# Engineering a nanobody against an EthD family reductase

The target was an EthD family reductase from Pseudomonadota: MAEQAQPADDAEAVVYVIYQGTPADRFDRGYYLERHLPLVMHAWGRHGLERLTAFFPALEAPGTVAVCECRFRDEASIERSFNSPECEAVMADITRYTDLRSIQLRARPLR

Starting nanobody, numbered sequentially along the chain: EVQLVESGGGLVQPGGSLRLSCAASGGTISSYTMGWFRQAPGKEREFVAAIRPSSGRTAYADSVKGRFTISADNSKNTAYLQMNSLKPEDTAVYYCAKLMLIGVDDWGQGTLVTVSS

Predicted starting complex, target first:
């Protein structure tokens, strides 16, 4: 199960992974929360990924289908995760829950 | 935005070979992971192979290990999938993908591979 709480650390590097589409597009929320996000934590926890938090729209409408907030210890942790041997297993699992494209945005927590 | 154009699909007999190409424009493939996925009629799109061109590191789905080889030519900004010992169950539309962190940023349009006698 994906972790719920966010750390209160202002040194973090944050990535938002945003899936856009419609309610008719496939996004298997159960698989995402119960299988994919735990896989990602297992793969990248050792490389500095600290927390994953998933958000789904409160209302069904075209637009945002899902958002994942990915909190890393620091910017170097993002690079270690992307360049790790575990990365391919994470990427291989994506189509188990969606065929949607994602947009990935870097963010800095507000203090 | 990266544009991905697949080519090389077609009809081939069981046991045959095909080589797929994925030419990328609008970005340099050494900056991300290139992947191949496939989708048979009525099935979910599934992972086939991936390469990180900067390091040459590769990964394969169990169903294709030993038969398929992914490679990249950074000078041509192109990824390749060499498919040997093809089986009827390899019949699918093959999609090239640009992969970042947790998601697919861009999909190609797909190229059909049909393995039939």
């Amino acid at each position: 199960m994906a972790e719920q709480a966010q750390p209160a650390d202002d040194a973090e590097a944050v990535v938002y992974v945003i899936y856009q589409g419609t309610p008719a597009d496939r996004f298997d929320r159960g698989y995402y929360l119960e299988r994919h996000l735990p896989l990602v934590m297992h793969a990248w926890g050792r490389h500095g990924l600290e927390r994953l938090t998933a958000f789904f729209p409160a209302l069904e409408a075209p637009g945002t289908v899902a958002v994942c907030e990915c909190r890393f210890r620091d910017e170097a942790s993002i690079e270690r995760s992307f360049n790790s041997p575990e990365c391919e297993a994470v990427m291989a699992d994506i189509t188990r829950y969606t065929d949607l494209r994602s947009i990935q945005l870097r963010a800095r927590p507000l203090r | 935005e990266v544009q991905l154009v697949e080519s090389g699909g077609g009809l081939v007999q069981p046991g045959g070979s095909l080589r797929l190409s994925c030419a990328a424009s609008g970005g340099t493939i050494s900056s991300y992971t290139m992947g191949w996925f496939r989708q048979a009629p009525g099935k979910e799109r599934e992972f086939v192979a991936a390469i990180r061109p900067s390091s040459g590191r590769t990964a394969y789905a169990d169903s294709v290990k030993g038969r398929f080889t992914i490679s990249a030519d950074n000078s041509k900004n192109t990824a390749y999938l060499q498919m040997n010992s093809l089986k009827p169950e390899d019949t699918a539309v093959y999609y090239c993908a640009k992969l970042m962190l947790i998601g697919v940023d861009d999909w190609g349009q797909g190229t059909l591979v049909t393995v039939s006698s």

All structures and binding effects described here were predicted by computation, and none was measured.

## CDR1 and CDR2

The first design carried R52H in the nanobody's CDR2, and its predicted affinity was lower. Histidine kept the hydrogen bond to the backbone of target F82 and added one to target N83, but no longer packed against F82. Binder R57 also lost its salt bridge to target E88. These losses apparently outweighed the gains.

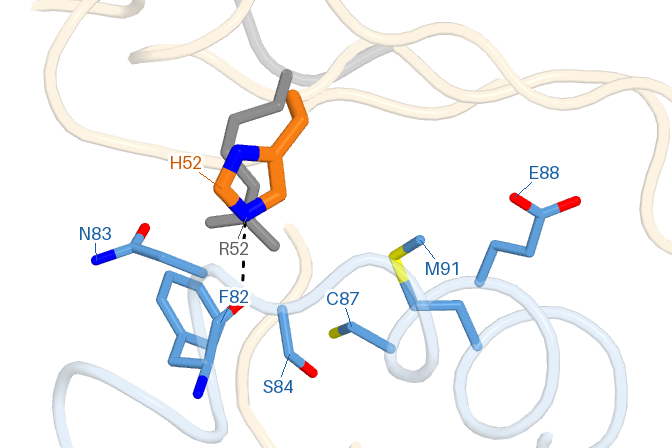
R52H, with the old side chain in gray, the new one in orange and target residues, including F82, N83 and E88, in blue. In every panel, a dashed line is a polar contact in that particular model; only those that persist from model to model count as bonds in the text.

Combining T33Y in CDR1 with A50R in CDR2 was expected to hurt greatly. Binder T33 had rested against target M91, while binder A50 had just grazed target E88. The larger residues may have crowded this helix, but the complex could not be modelled reliably. The starting sequence remained the parent.

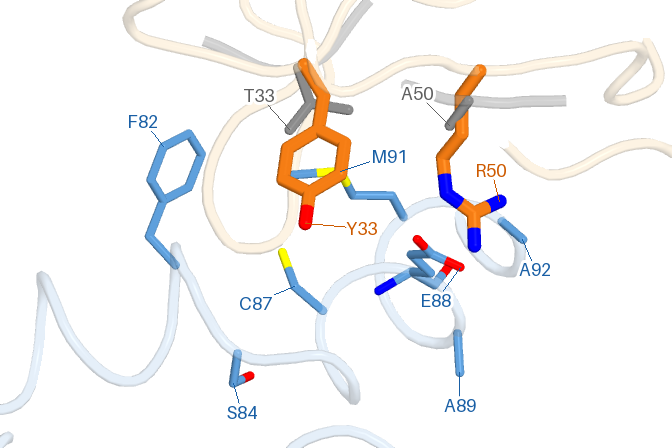
T33Y and A50R beside target E88, M91 and A92.

## CDR3 and the hydrophobic pocket

M100R, in CDR3, improved predicted binding. Arginine retained the backbone hydrogen bond to target Q104 and added packing against target F82, although binder D105 lost its hydrogen bond to target Q104. Arginine's long side chain can lie favorably against an aromatic ring, which may explain the gain. This design became the parent.

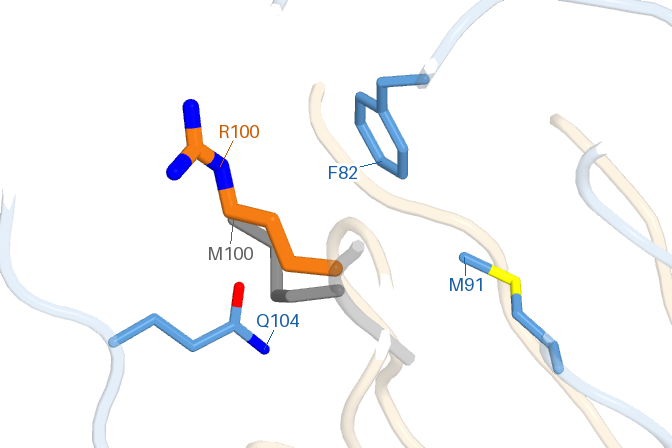
M100R with target F82, M91 and Q104.

Further along the loop, I102G gave what was expected to be a weaker binder. Isoleucine had reached into a hydrophobic pocket, touching target V17, V40, W44 and V90. Glycine offered only a backbone hydrogen bond to target Y19, probably too little to replace that buried surface.

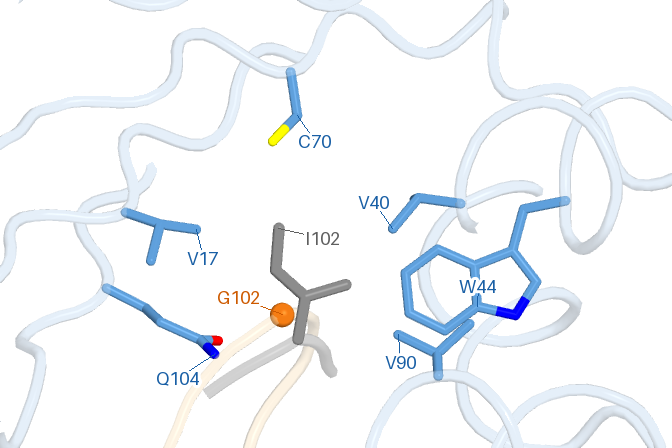
I102G among target V17, V40, W44 and V90.

Predicted affinity was much lower with L101V. Leucine had contacted target V15, W44, F72, I78 and F82, whereas the shorter valine reached only W44 and F82. Binder R52 and R57 lost contacts too. With no neighboring residue enlarged to compensate, this mutation likely left part of the pocket empty.

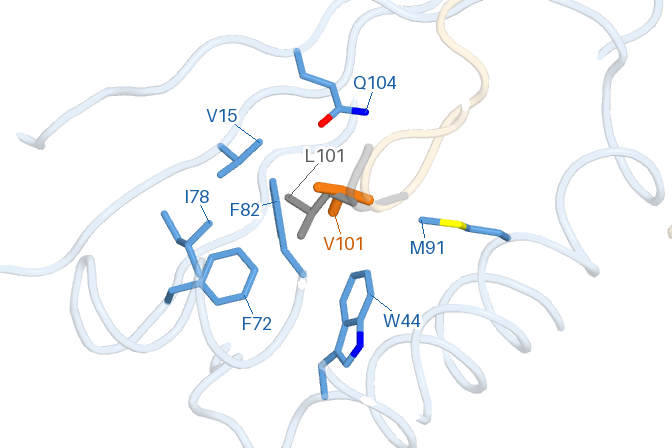
L101V among target V15, W44, F72, I78 and F82.

## The polar edges

In CDR2, R57N sharply reduced predicted binding. Arginine had hydrogen-bonded to the target backbone at N83 and S84, leaned on target P85 and formed a salt bridge with target E88. Asparagine made no lasting contact, suggesting that the position depended on arginine's reach, its charge or both.

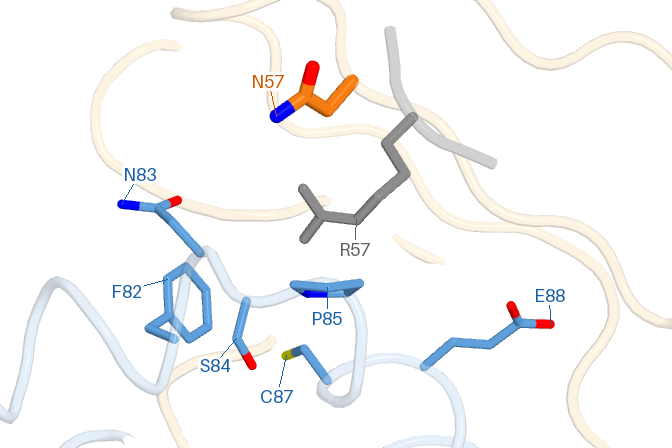
R57N near target N83, S84, P85 and E88.

D105Q, near the end of CDR3, was expected to help. Aspartate had made a backbone hydrogen bond to target R101, while glutamine only skimmed the surface. The gains appeared elsewhere: binder I102 formed a backbone hydrogen bond to target Y19, and binder R100 paired with target E79, though it also approached the like-charged target R106. Removing the negative charge may have let the loop settle differently. The new parent carried M100R and D105Q.

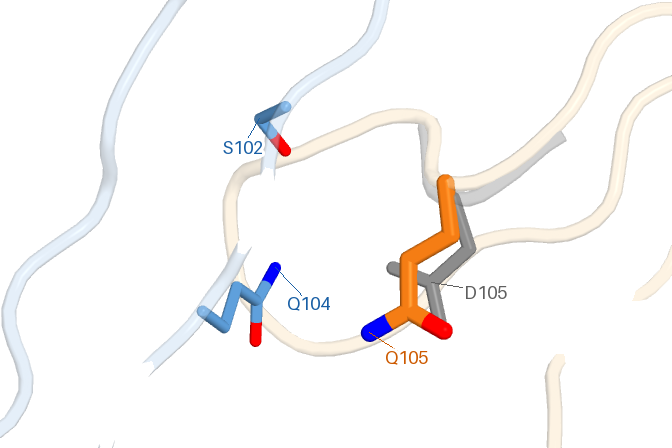
D105Q beside target S102 and Q104.

## The pocket and its rim

The design with R100W and Q105A had lower predicted affinity. Tryptophan lay against target F82 and Q104 but could not keep the salt bridge to target E79. Alanine restored the backbone hydrogen bond to target R101, while binder I102 lost its contacts with target Y19 and V40. The loop may have sat less well in the pocket, though neither mutation was tested alone.

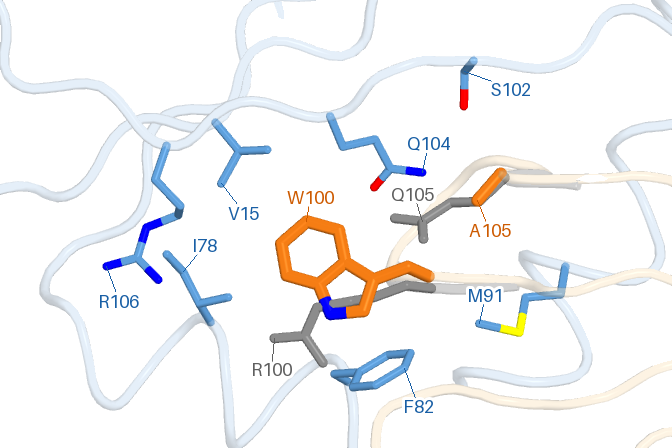
R100W and Q105A with target F82, S102, Q104 and R106.

Pairing L101F with Q105H was expected to hurt. Phenylalanine gained target V17, C70 and F72 but gave up I78 and F82, and histidine remained as peripheral as glutamine. Backbone hydrogen bonds from binder R100 to target Q104 and from binder V104 to target S102 were lost, so the pair may have displaced CDR3 from that stretch of the target.

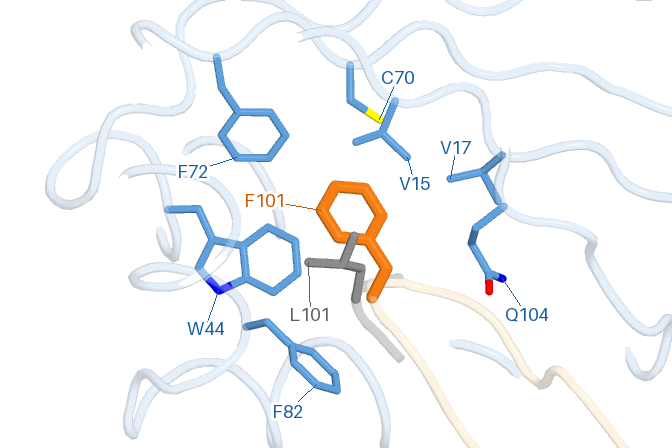
L101F among target V15, V17, W44, C70 and F72.

Together, I102Y and V104D greatly reduced predicted binding. In the parent, binder I102 had occupied the pocket, and binder V104 had touched target I94 and hydrogen-bonded to target S102. No dependable binding mode emerged for the variant. Placing a hydroxyl and a charge in nonpolar surroundings could be costly, but there were no contacts to confirm this.

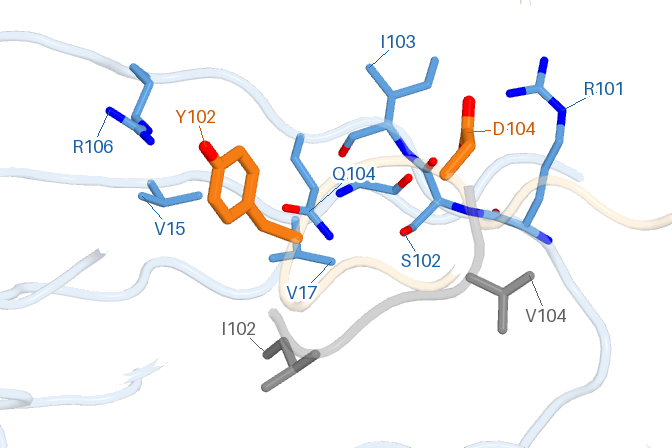
I102Y and V104D, superimposed on the parent's pose, near target V15, V17, S102 and Q104.

R100Y left predicted binding essentially unchanged. Tyrosine gave up the salt bridge to target E79 and the backbone hydrogen bond to target Q104, but packed against target F82 and Q104. It also replaced the like-charge approach to target R106 with a hydrogen bond. These effects seemed to cancel, implying that positive charge was not essential here. The parent kept R100.

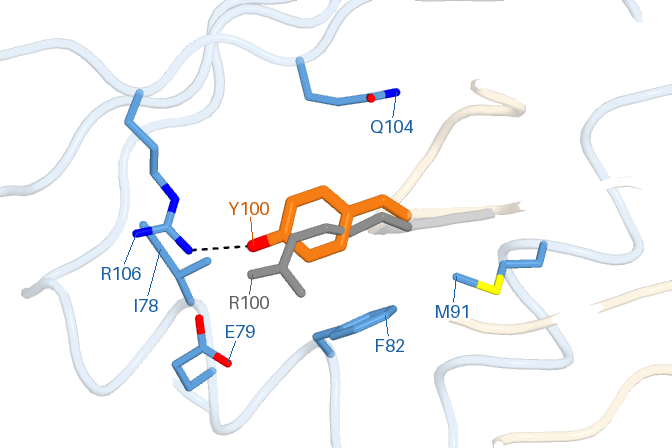
R100Y with target E79, F82, Q104 and R106.

A design combining R57L in CDR2 with L99R in CDR3 was expected to be a much weaker binder. Leucine at 57 retained only the contact with target P85. Arginine at 99 still touched target M91 and took over the salt bridge to target E88, yet binder R52 and R100 lost hydrogen bonds. Relocating the charge apparently could not replace the network around binder R57.

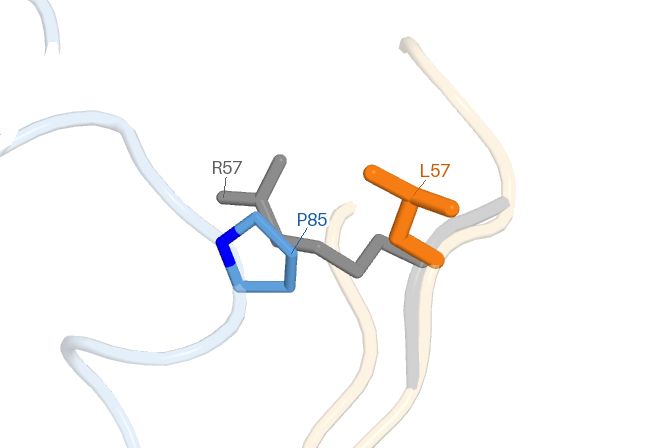
R57L beside target P85, with the parent superimposed on the new pose.

With L101G and I102F together, predicted affinity was higher. Glycine surrendered the leucine's packing, but phenylalanine spanned the pocket, contacting target V15, V17, V40, W44, C70, F72, F82 and Q104. Its backbone hydrogen bond went to target Q104 instead of Y19, while binder V104 lost contact with target I94. One ring thus covered much of what two aliphatic side chains had, perhaps because glycine gave it room. This could explain why shrinking position 101 was tolerated here but not in L101V, although neither mutation was isolated. Both were carried forward.

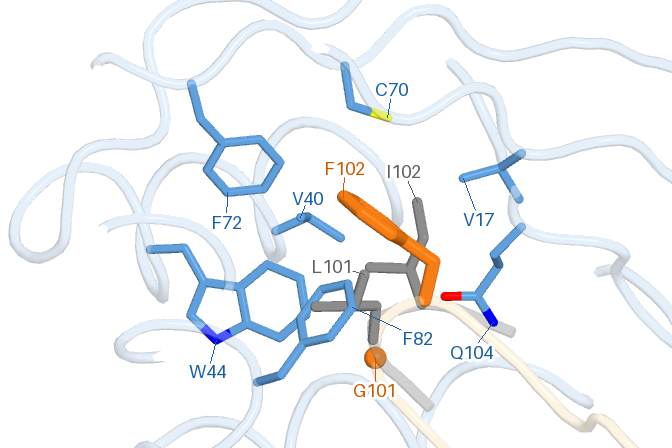
L101G and I102F among target V17, V40, W44, C70, F72 and F82.

## The flanking surfaces

V104E, in CDR3, was expected to hurt severely. Valine had shared a main-chain hydrogen bond with target S102, which glutamate only brushed. Binder D106 also lost its salt bridge to target R101, and binder W107 its hydrogen bond to the backbone of target D99. The charged side chain may have loosened this whole edge.

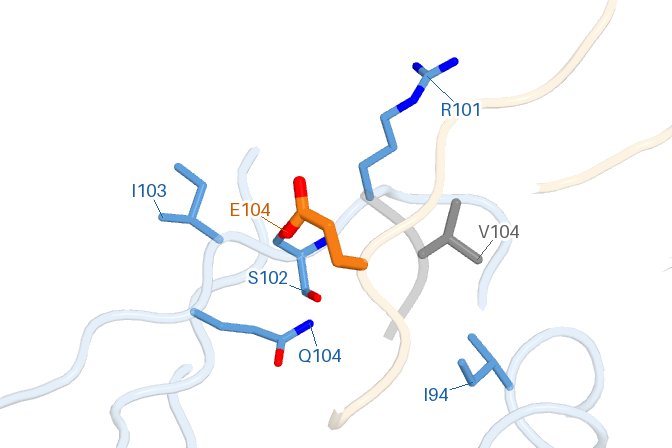
V104E near target I94, R101, S102 and Q104.

R57Y in CDR2, combined with G103P in CDR3, gave far lower predicted affinity. Binder R57 had engaged target S84, P85 and E88, whereas binder G103 had made only glancing contacts. The variant could not be placed on the target with confidence, so a lost salt bridge and a stiffened loop remained only possible explanations.

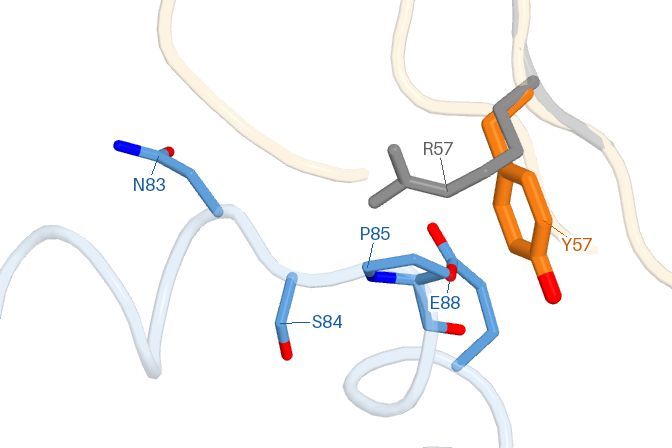
R57Y, superimposed on the parent's pose, near target N83, S84, P85 and E88.

Predicted binding was about the same after A59Y in CDR2. Alanine had touched target E88, and tyrosine extended along the helix to target A89 and A92. The contacts did not explain why this extra packing brought no benefit, and the mutation was not kept.

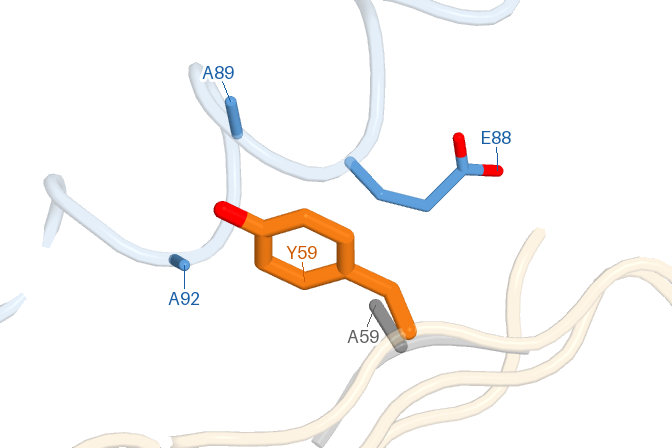
A59Y beside target E88, A89 and A92.

## The whole interface

The best design carried M100R, L101G, I102F and D105Q. Its interface was modelled with confidence, and it was expected to be a much stronger binder than the starting nanobody.

Its sequence was: EVQLVESGGGLVQPGGSLRLSCAASGGTISSYTMGWFRQAPGKEREFVAAIRPSSGRTAYADSVKGRFTISADNSKNTAYLQMNSLKPEDTAVYYCAKLRGFGVQDWGQGTLVTVSS

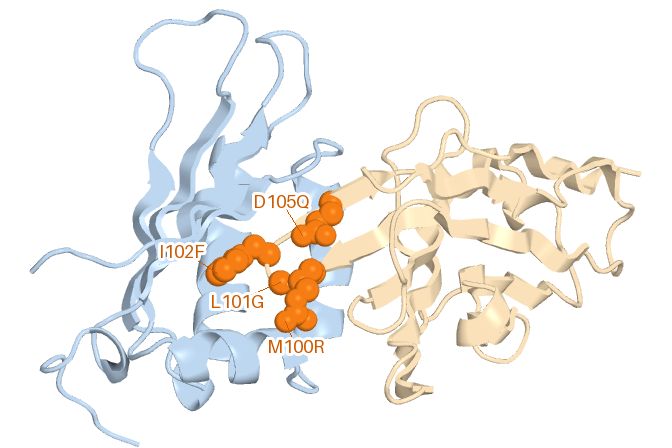
The final complex, with the target in pale blue, the binder in pale orange and side chains that differ from the start as orange spheres.

The predictions favored filling the target's pocket around W44 with hydrophobic CDR3 side chains, best achieved by binder F102 beside G101. At the rim, they favored arginine or tyrosine at binder position 100, lying against target F82, and neutral glutamine over aspartate at 105. In CDR2, they favored arginines at 52 and 57, which reached the target backbone at F82 and S84, with R57 also pairing with target E88.

Other contacts persisted from the start. Binder T33 and L99 covered target M91, while framework F37, R45 and W107 surrounded target T95. Binder E44 and D106 paired with target R26 and R101, respectively, and binder V104 held the backbone of target S102.

The predictions disfavored shrinking binder position 101 or 102 without refilling the pocket, replacing R57, and placing an acidic residue at 104. They also disfavored enlarging positions 33 and 50 together, and gave no reward for added bulk at 59.